# Recognizing an acid-ringed hydrophobic patch on an antitoxin domain

## The chemical problem

The target was the Xre/MbcA/ParS-like toxin-binding domain of an antitoxin from Phyllobacteriaceae. The site considered here joins a loop, from Ala81 to Val85, to nearby helices carrying Asp89, Leu90, Glu94, Thr95, His98, Ile99, Ser102 and Glu103. Its difficulty is its mixed character. Leu82, Val85, Leu90 and Ile99 offer hydrophobic surface, which rewards close, nonpolar contact. Around them stand the acids Asp83, Asp89, Glu94 and Glu103, which should attract basic side chains and disfavor acidic ones. A binder must bury the first group without leaving the second unanswered.

Every structure and every ranking below was computed; no binding was measured in the laboratory.

Target sequence: MTVRAETAVINSLKSSGFTLPEITRLVVSKRSLERRQQNREPLSATESDRALRLSRIHDHAVRVFGSAEKANRWLRKPSRALDGVVPLDLLASETGAHIVDSELHAIDHGMFA

The starting design was a minibinder of 64 residues whose first two helices faced the target. On helix 1, Met12, Ile15 and Leu16 covered the hydrophobic patch around Ile99, while Lys11, Arg18 and Arg22 addressed its polar and acidic edge. On helix 2, Ile31 lay against target His98, Val35 against Thr95, and Asp38 hydrogen-bonded to Thr95.

Starting binder sequence: DDFNPKEIFKKMIKILKRQLKRSSDKEREKILKEVKEDNPEMAEELEEIVEKLIKNDEDYEKIQ

Backbone model:
């Protein structure tokens, strides 16, 4: 059972370098976010999972690349190892997040993709 | 670049197959379980290759 995150987690995602359009595409719609903030309601379990997914992948990327700046650049550039897919675009699902996470692990350990 | 759900789906399968080939049996089972929960259609496309890969690694693990 997933804990429901407070909407303040959106500010943490912004501090990590995610833009509001990226957050509303990957985590919670703009309409739902505005409603939850107005009503002081936490994110749903599903939205919370999506927020934690972004945070987890970003943290991993920072560990691999050594800085948030490099991590954010990599996440937004087409990757040859991912057949030209932008890593950020894969974070819309847990399966896509797994693909990105596995590629980060491969980069960290010098494995071929 | 173009966000095309069907094209992304195909690329994910291709990438996953490549990643699965270099993964341990424990990782393969975990990935397939997670894919089944997230996207059953994609899991169906992956099941044959995962089964084949696990069989090969079972033979390898007998050596320890």
């Amino acid at each position: 059972m997933t804990v429901r995150a407070e909407t303040a987690v959106i500010n943490s995602l912004k501090s990590s370098g995610f833009t509001l359009p990226e957050i509303t595409r990957l985590v919670v719609s703009k309409r739902s976010l505005e409603r939850r903030q107005q009503n002081r309601e936490p994110l749903s379990a599903t939205e919370s999972d999506r927020a934690l997914r972004l945070s987890r992948i970003h943290d991993h990327a920072v560990r691999v690349f050594g800085s948030a700046e490099k991590a954010n650049r990599w996440l937004r550039k087409p990757s040859r190892a991912l057949d030209g897919v932008v890593p950020l675009d894969l974070l819309a699902s847990e399966t896509g997040a797994h693909i990105v996470d596995s590629e980060l692990h491969a980069i960290d350990h010098g494995m071929f993709a | 670049d173009d966000f095309n759900p069907k094209e992304i789906f195909k690329k994910m399968i291709k990438i996953l197959k490549r990643q699965l080939k270099r993964s341990s049996d424990k990782e393969r089972e975990k990935i397939l379980k997670e894919v089944k929960e997230d996207n059953p259609e994609m899991a169906e496309e992956l099941e044959e290759i995962v089964e084949k890969l696990i069989k090969n690694d079972e033979d390898y693990e007998k050596i320890q």

Each edit was tested on the parent sequence, meaning the best-ranked design at that point.

## Trial 1: E34K

E34K reversed the charge of a helix 2 residue, and predicted binding was essentially unchanged. The parent sequence was retained. Glu34 had made only a loose approach to target His98, and Lys34 made no lasting contact with the target. With so little interaction at stake on either side, a level ranking is unsurprising.

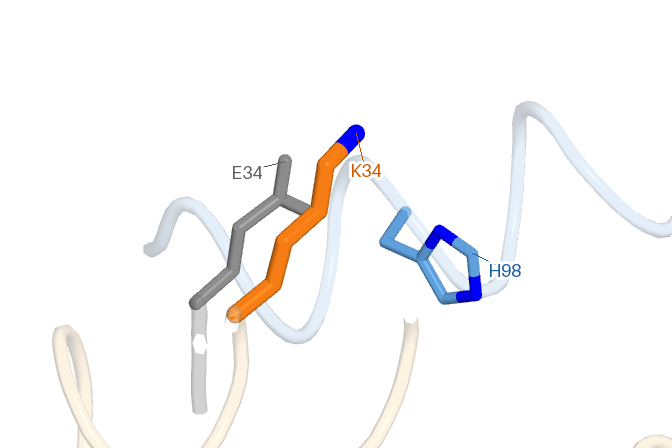
E34K on the binder, with the old side chain in gray, the new one in orange and target residue His98 in blue. Dashes in these pictures mark polar contacts in a single prediction; only those that persist from model to model count as bonds in the text.

## Trial 2: Q19H

Q19H placed an imidazole ring in the middle of the helix 1 contact surface. It ranked lower than the parent sequence and was not carried forward. Gln19 had rested on target Ile99 and, through its side chain, hydrogen-bonded to that residue's backbone. His19 retained only slight contact with Ile99 and Ser102. Two contacts elsewhere also disappeared: the salt bridge from binder Arg22 to target Glu103 and the packing of binder Ile31 against target His98. Histidine probably could not replace glutamine's combination of packing and hydrogen bonding.

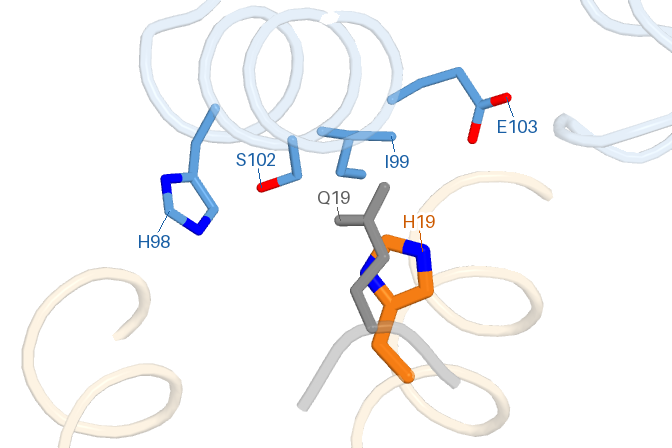
Q19H on the binder, shown with target residues His98, Ile99, Ser102 and Glu103.

## Trial 3: I15H

I15H exchanged a nonpolar helix 1 side chain for a polar, ionizable one. Predicted binding was far weaker, and the parent sequence stood. Ile15 had lain against target Leu82 and Ile99. With His15, the model could not place the complex reliably, so the new contacts cannot be interpreted. The likeliest reason for the large loss is that a polar ring is a poor substitute for isoleucine between two hydrophobic target residues.

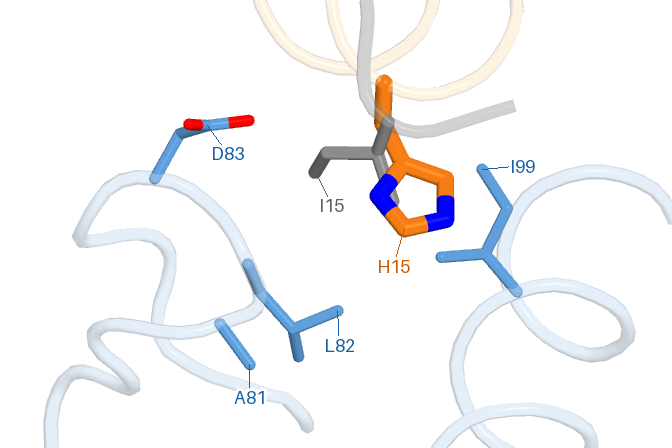
I15H on the binder, shown with target residues Ala81, Leu82, Asp83 and Ile99.

## Trial 4: Q19Y

Q19Y returned to position 19 with a large aromatic side chain. By the score it was inferior to the parent sequence, which remained in place. Tyr19 rested on target Ser102 rather than Ile99, and the hydrogen bond to the Ile99 backbone was gone. The Arg22 salt bridge with target Glu103 and the Ile31 contact with target His98 were lost as well. The added aromatic surface apparently did not compensate for the interactions that glutamine had supplied.

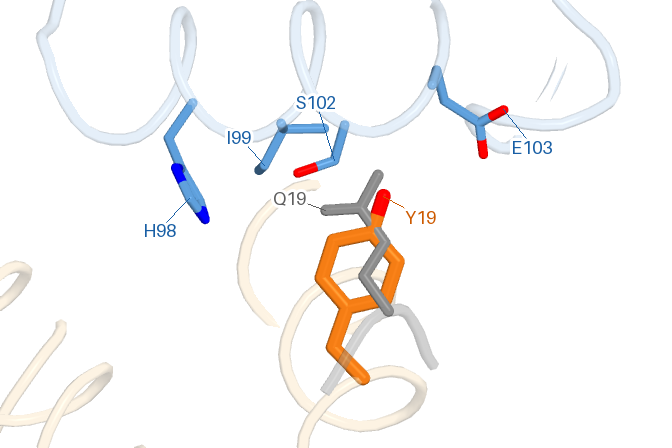
Q19Y on the binder, shown with target residues His98, Ile99, Ser102 and Glu103.

## Trial 5: R18F

R18F replaced a charged helix 1 residue with an aromatic one. Predicted binding was stronger, and the edit was carried forward into a new parent sequence. This was not a simple exchange of contacts. Arg18 had formed a salt bridge with target Asp83 and a hydrogen bond to the backbone of Ala81, whereas Phe18 made no lasting contact of its own. Instead, binder Lys11 formed a salt bridge with Asp83, Ile15 came to rest against the same residue, and Arg22 hydrogen-bonded to target Ser102. One inference is that removing Arg18 left Asp83 free to pair with Lys11; the contacts do not show any direct benefit from the phenyl ring.

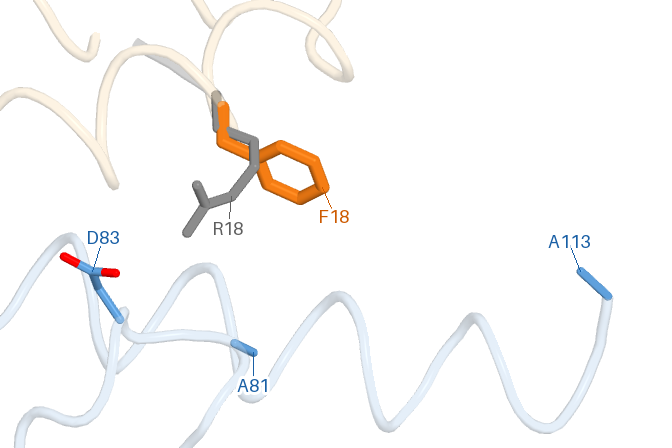
R18F on the binder, shown with target residues Ala81, Asp83 and Ala113.

## Trial 6: E37R

E37R reversed the charge of a helix 2 residue that had no steady partner on the target. The edit was expected to hurt binding, and the parent sequence with Phe18 was kept. Arg37 came only marginally close to target His98. Meanwhile, binder Arg22 lost its hydrogen bonds to the backbone and side chain of target Ser102, and Ile31 lost its contact with His98. Those losses are consistent with the lower ranking, although they arose away from the edited residue and their cause is not evident.

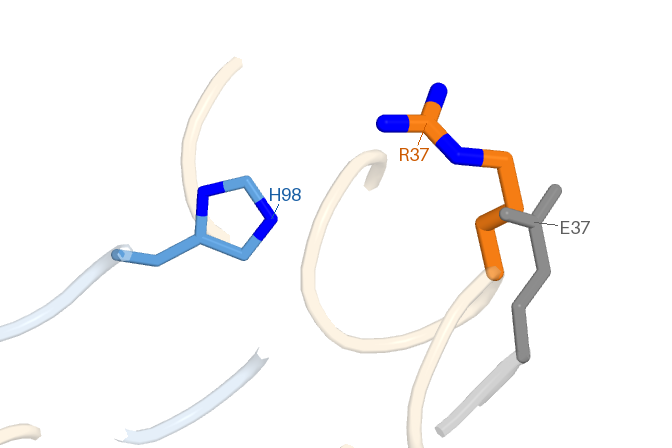
E37R on the binder, shown with target residue His98.

## Trial 7: E34I

E34I put a branched, nonpolar side chain where helix 2 had carried an acid. It ranked higher than the parent sequence and became part of the next one, alongside Phe18. In that parent, Glu34 had hydrogen-bonded to target His98. Ile34 gave up this bond and lay against target Glu94 instead, while the salt bridge between binder Arg22 and target Glu103 was lost. Loss of negative charge alone is an incomplete explanation, since E34K had also removed it without gain, albeit in an earlier parent. The nonpolar contact made by isoleucine is a more plausible contributor.

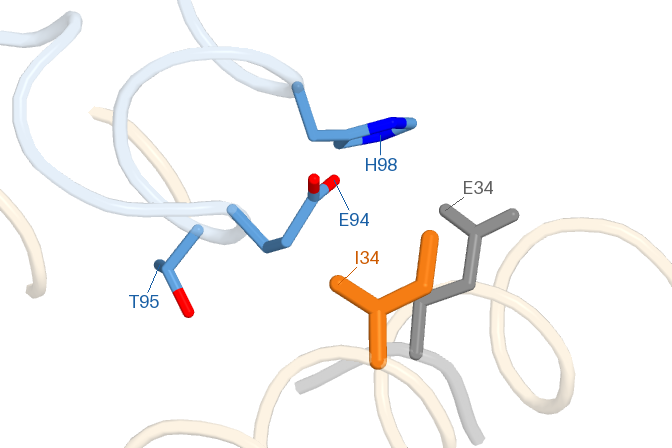
E34I on the binder, shown with target residues Glu94, Thr95 and His98.

## Trial 8: D38Q

D38Q substituted a neutral amide for a carboxylate on helix 2. Predicted binding was greatly reduced, so Asp38 stayed. The contacts do not explain this: Gln38 still rested on target Glu94 and still hydrogen-bonded to both the backbone and the side chain of Thr95. Binder Arg22 even regained its salt bridge with target Glu103. What clearly changed was the charge and length of the side chain, and the loss of the negative charge may have mattered.

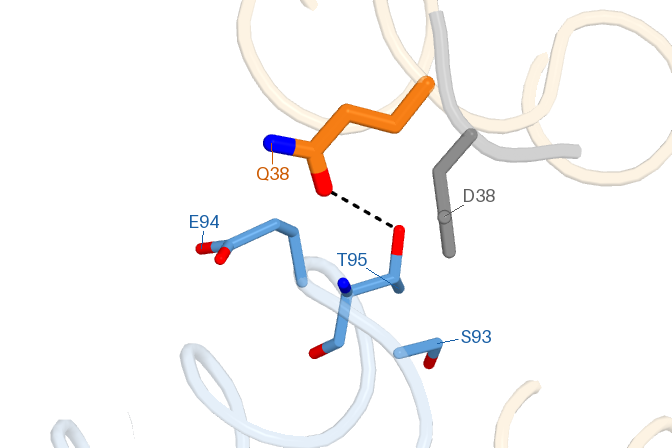
D38Q on the binder, shown with target residues Ser93, Glu94 and Thr95.

## Trial 9: Q19I

Q19I tested a purely hydrophobic side chain at the centre of helix 1. The result was weaker predicted binding, and the edit was set aside. Gln19 had combined packing against target Ile99 with a hydrogen bond to its backbone. Ile19 could not form that side-chain bond, and its contact with Ile99 and Ser102 was slight. Hydrophobic character by itself therefore seems insufficient here when the side chain does not settle firmly against Ile99.

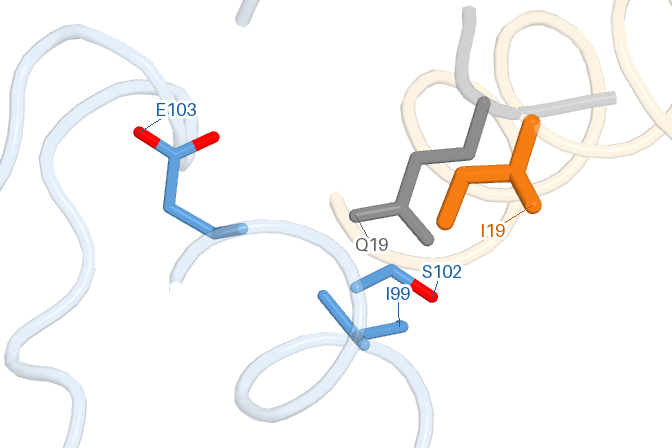
Q19I on the binder, shown with target residues Ile99, Ser102 and Glu103.

## Trial 10: I8Y

I8Y enlarged a side chain near the start of helix 1. It was inferior to the parent sequence by the score, and Ile8 was retained. The contacts alone would have suggested otherwise, because Ile8 had no steady target contact whereas Tyr8 lay against target Leu90. They leave the loss unexplained; the greater bulk of tyrosine may have carried a cost that the new contact did not repay.

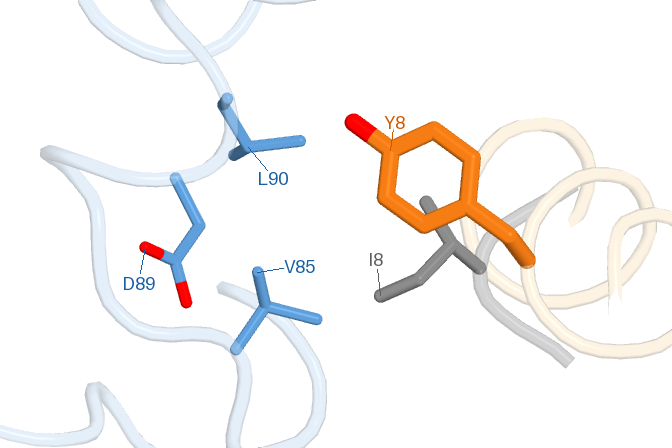
I8Y on the binder, shown with target residues Val85, Asp89 and Leu90.

## Trial 11: D1S

D1S replaced the acidic first residue, in the loop before helix 1, with a small neutral one. Predicted binding improved, and Ser1 joined Phe18 and Ile34 in the parent sequence. Asp1 had made no steady contact with the target. Ser1 both hydrogen-bonded to target Asp89 and rested against it. A straightforward inference is that removing a negative charge eased the approach to an acidic target residue, while serine retained the ability to hydrogen-bond.

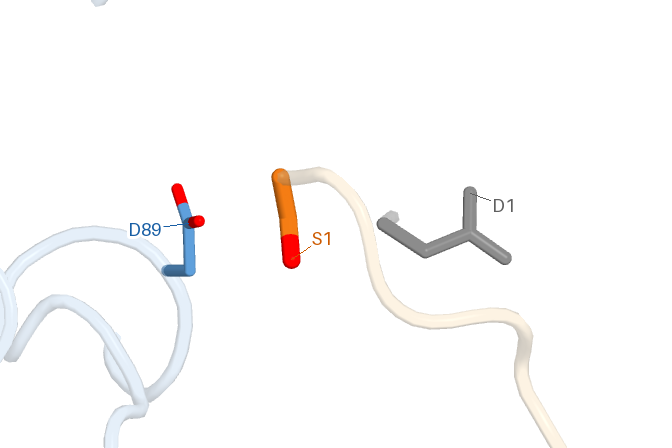
D1S on the binder, with the old binder laid onto the new pose and target residue Asp89 shown.

## Trial 12: Q19M

Q19M offered a long, flexible, nonpolar side chain at position 19. It ranked level with the parent sequence, and glutamine was kept. Met19 preserved the packing against target Ile99 but not the hydrogen bond to its backbone; binder Ile31 also lost its contact with target His98. Methionine's length and flexibility may have let it maintain the packing that His19, Tyr19 and Ile19 had not, offsetting the missing bond.

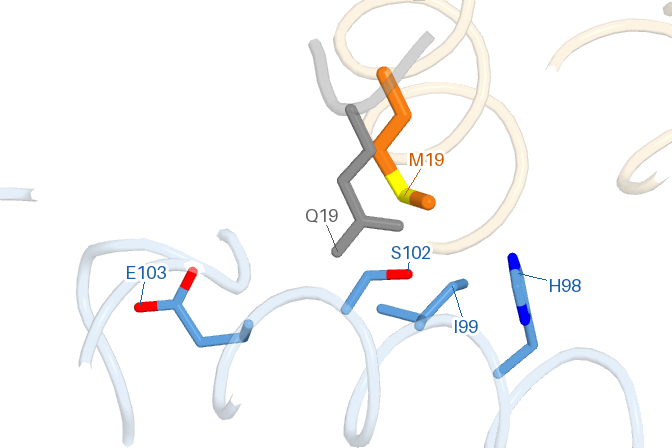
Q19M on the binder, shown with target residues His98, Ile99, Ser102 and Glu103.

## Trial 13: L16Y

L16Y introduced a larger, polar aromatic residue at a helix 1 position facing the hydrophobic patch. Predicted binding was much weaker, and Leu16 was retained. Leu16 had rested on target Ile99 alone. Tyr16 kept that contact and added others: packing against Thr95, a hydrogen bond to the Thr95 backbone and another to His98. These gains make the contacts a poor guide to the outcome. Tyrosine's size may have been costly in a site that suited leucine, but the contacts do not establish this.

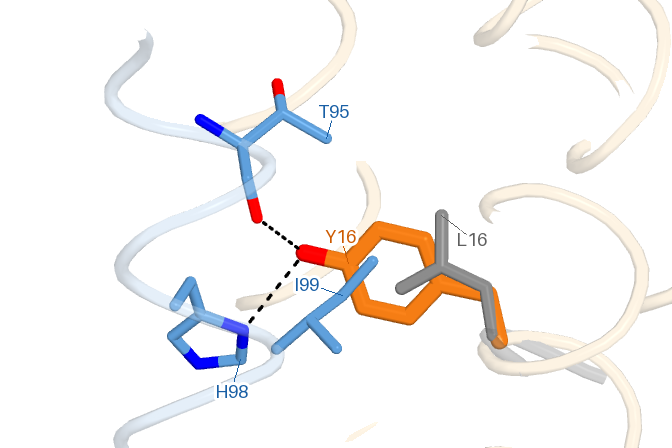
L16Y on the binder, shown with target residues Thr95, His98 and Ile99.

## Trial 14: K30R

K30R exchanged one basic helix 2 residue for another. Predicted binding was unchanged, and the parent sequence continued with Lys30. Lysine had no steady contact with the target, and Arg30 achieved only a fleeting one with His98. Conserving the positive charge at the margin of the interface evidently altered little.

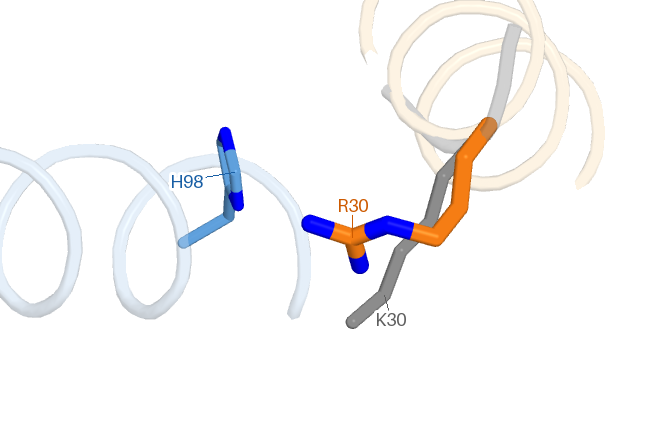
K30R on the binder, shown with target residue His98.

## Trial 15: I31F

I31F replaced an aliphatic side chain on helix 2 with an aromatic one. The two versions ranked about equally, so Ile31 was kept. Both residues lay against target His98. With Phe31, however, binder Ile15 no longer rested on target Ile99. Either nonpolar side chain appears able to cover the histidine, with no net predicted advantage for the larger.

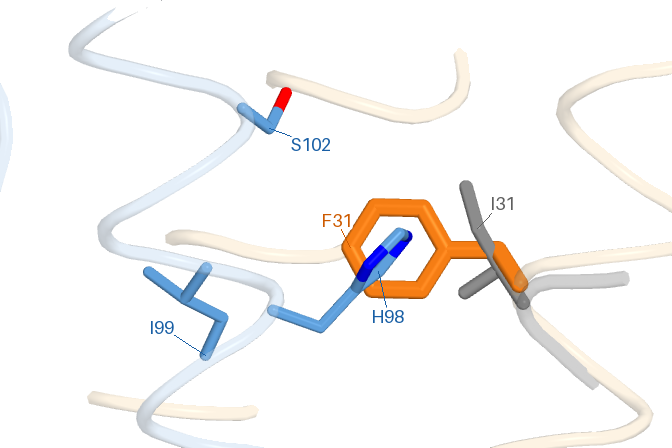
I31F on the binder, shown with target residues His98, Ile99 and Ser102.

## Trial 16: E37R

E37R was tested again, now in a parent sequence that also carried Ile34 and Ser1. This time it ranked about the same, and Glu37 remained. Arg37 made only a weak approach to target Glu94, and no other contact was lost. The earlier penalty had coincided with losses at Arg22 and Ile31; their absence here fits the milder result. Opposite charges on Arg37 and Glu94 were evidently not enough to produce a firm interaction.

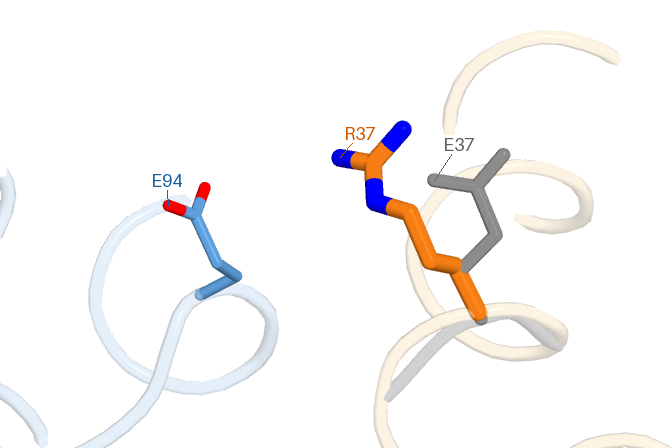
E37R on the binder, shown with target residue Glu94.

## Trial 17: S24T

S24T added a methyl group in the loop between helices 1 and 2. The prediction was indifferent to it, and Ser24 stayed. Neither residue had a steady target contact, which makes the absence of an effect easy to accept.

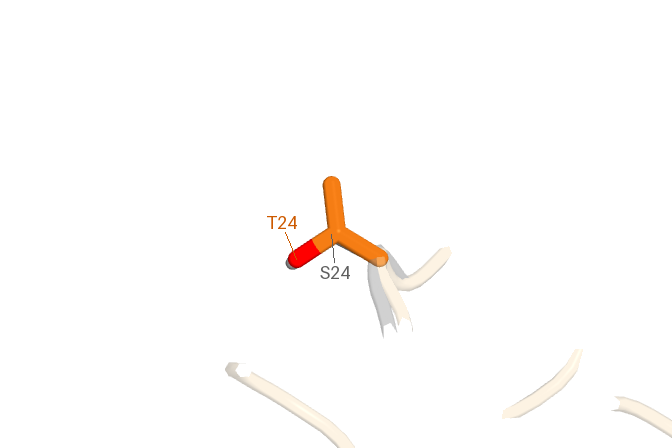
S24T on the binder, with no target residue close enough to be drawn.

## Trial 18: N56Q

N56Q lengthened a polar side chain on helix 3, away from the target. Its ranking matched that of the parent sequence, which was left as it was. Neither asparagine nor glutamine touched the target, and both are neutral amides.

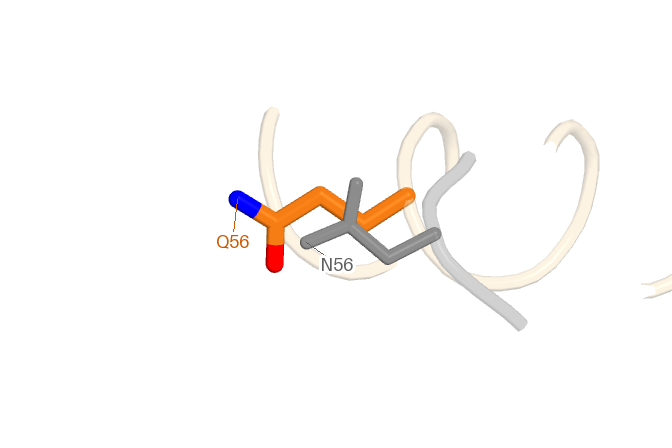
N56Q on the binder, with no target residue close enough to be drawn.

## Trial 19: D38E

D38E lengthened the acidic side chain on helix 2 while conserving its charge. Predicted binding was about equal to that of the parent sequence, and Asp38 was retained. Glu38 kept the contact with target Glu94 and the hydrogen bonds to the backbone and side chain of Thr95. It added packing against Ser93 and a hydrogen bond to the Glu94 backbone, without a gain in rank. Set beside the large loss for D38Q, this result suggests that negative charge matters more here than the exact length of the side chain.

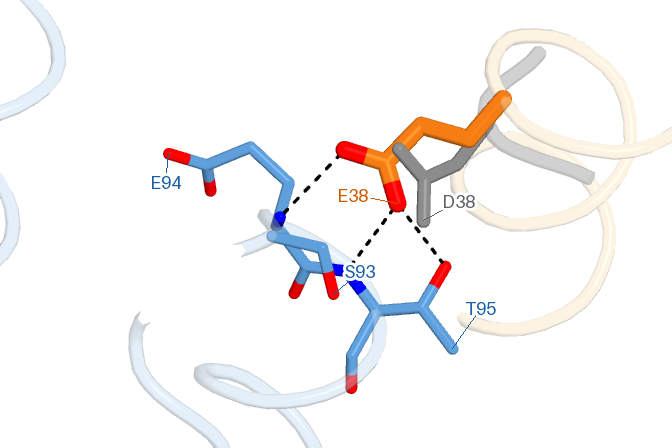
D38E on the binder, shown with target residues Ser93, Glu94 and Thr95.

## The final design

The best-ranked design was the parent sequence established in trial 11, carrying D1S + R18F + E34I. Its predicted binding was far stronger than that of the starting design, and its modelled interface was confident.

Final binder sequence: SDFNPKEIFKKMIKILKFQLKRSSDKEREKILKIVKEDNPEMAEELEEIVEKLIKNDEDYEKIQ

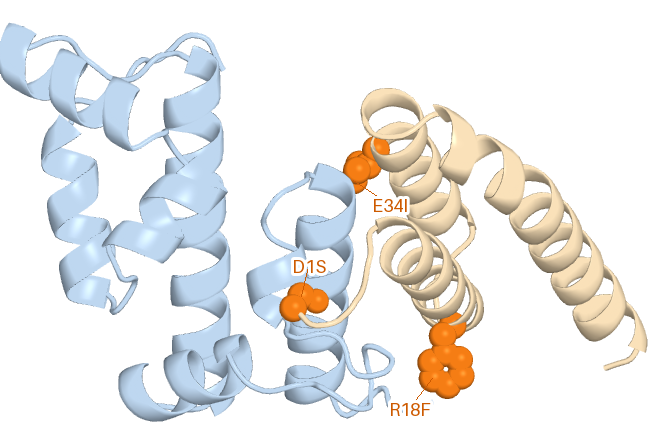
The whole final complex, with the target in pale blue, the binder in pale orange and the side chains that differ from the start as orange spheres.

In the final model, Phe3 reached target Gly84 and Val85, Ile8 reached Val85, and Lys14 joined Lys11 in pairing with Asp83. These contacts were absent from the starting interface, but they accompanied three edits together and cannot be assigned to one.

## What this target wants from a binder

The predictions favor a nonpolar core on helix 1. Ile15 and Leu16 should remain aliphatic: histidine at 15 and tyrosine at 16 both caused large predicted losses. Met12, which covered target Leu90, Thr95 and Ile99, was never varied, so its importance is inferred from its contacts alone. Ile8 was also preferred to tyrosine.

Position 19 calls for a side chain that can lie firmly against target Ile99. Glutamine also hydrogen-bonds to the backbone there, and methionine was an equal alternative in the later parent. Histidine, tyrosine and isoleucine all ranked lower.

Basic residues suit the acidic edge, with Lys11 and Lys14 facing Asp83 and Arg22 facing Glu103, though none of these was tested by substitution. More positive charge is not automatically better: phenylalanine outranked arginine at position 18, and arginine at 37 brought no gain in either parent.

On helix 2, the predictions favor isoleucine at 34, a nonpolar residue at 31 to cover His98, and an acid at 38 beside Thr95. Aspartate and glutamate were equivalent at 38, whereas glutamine was much worse despite similar contacts. At the first residue, serine was favored over aspartate near target Asp89.

The features to avoid are therefore polar or oversized replacements in the helix 1 core, loss of the acid at 38, and an acidic residue facing Asp89. Contact counts also deserve caution, since Tyr8 and Tyr16 gained contacts yet ranked lower.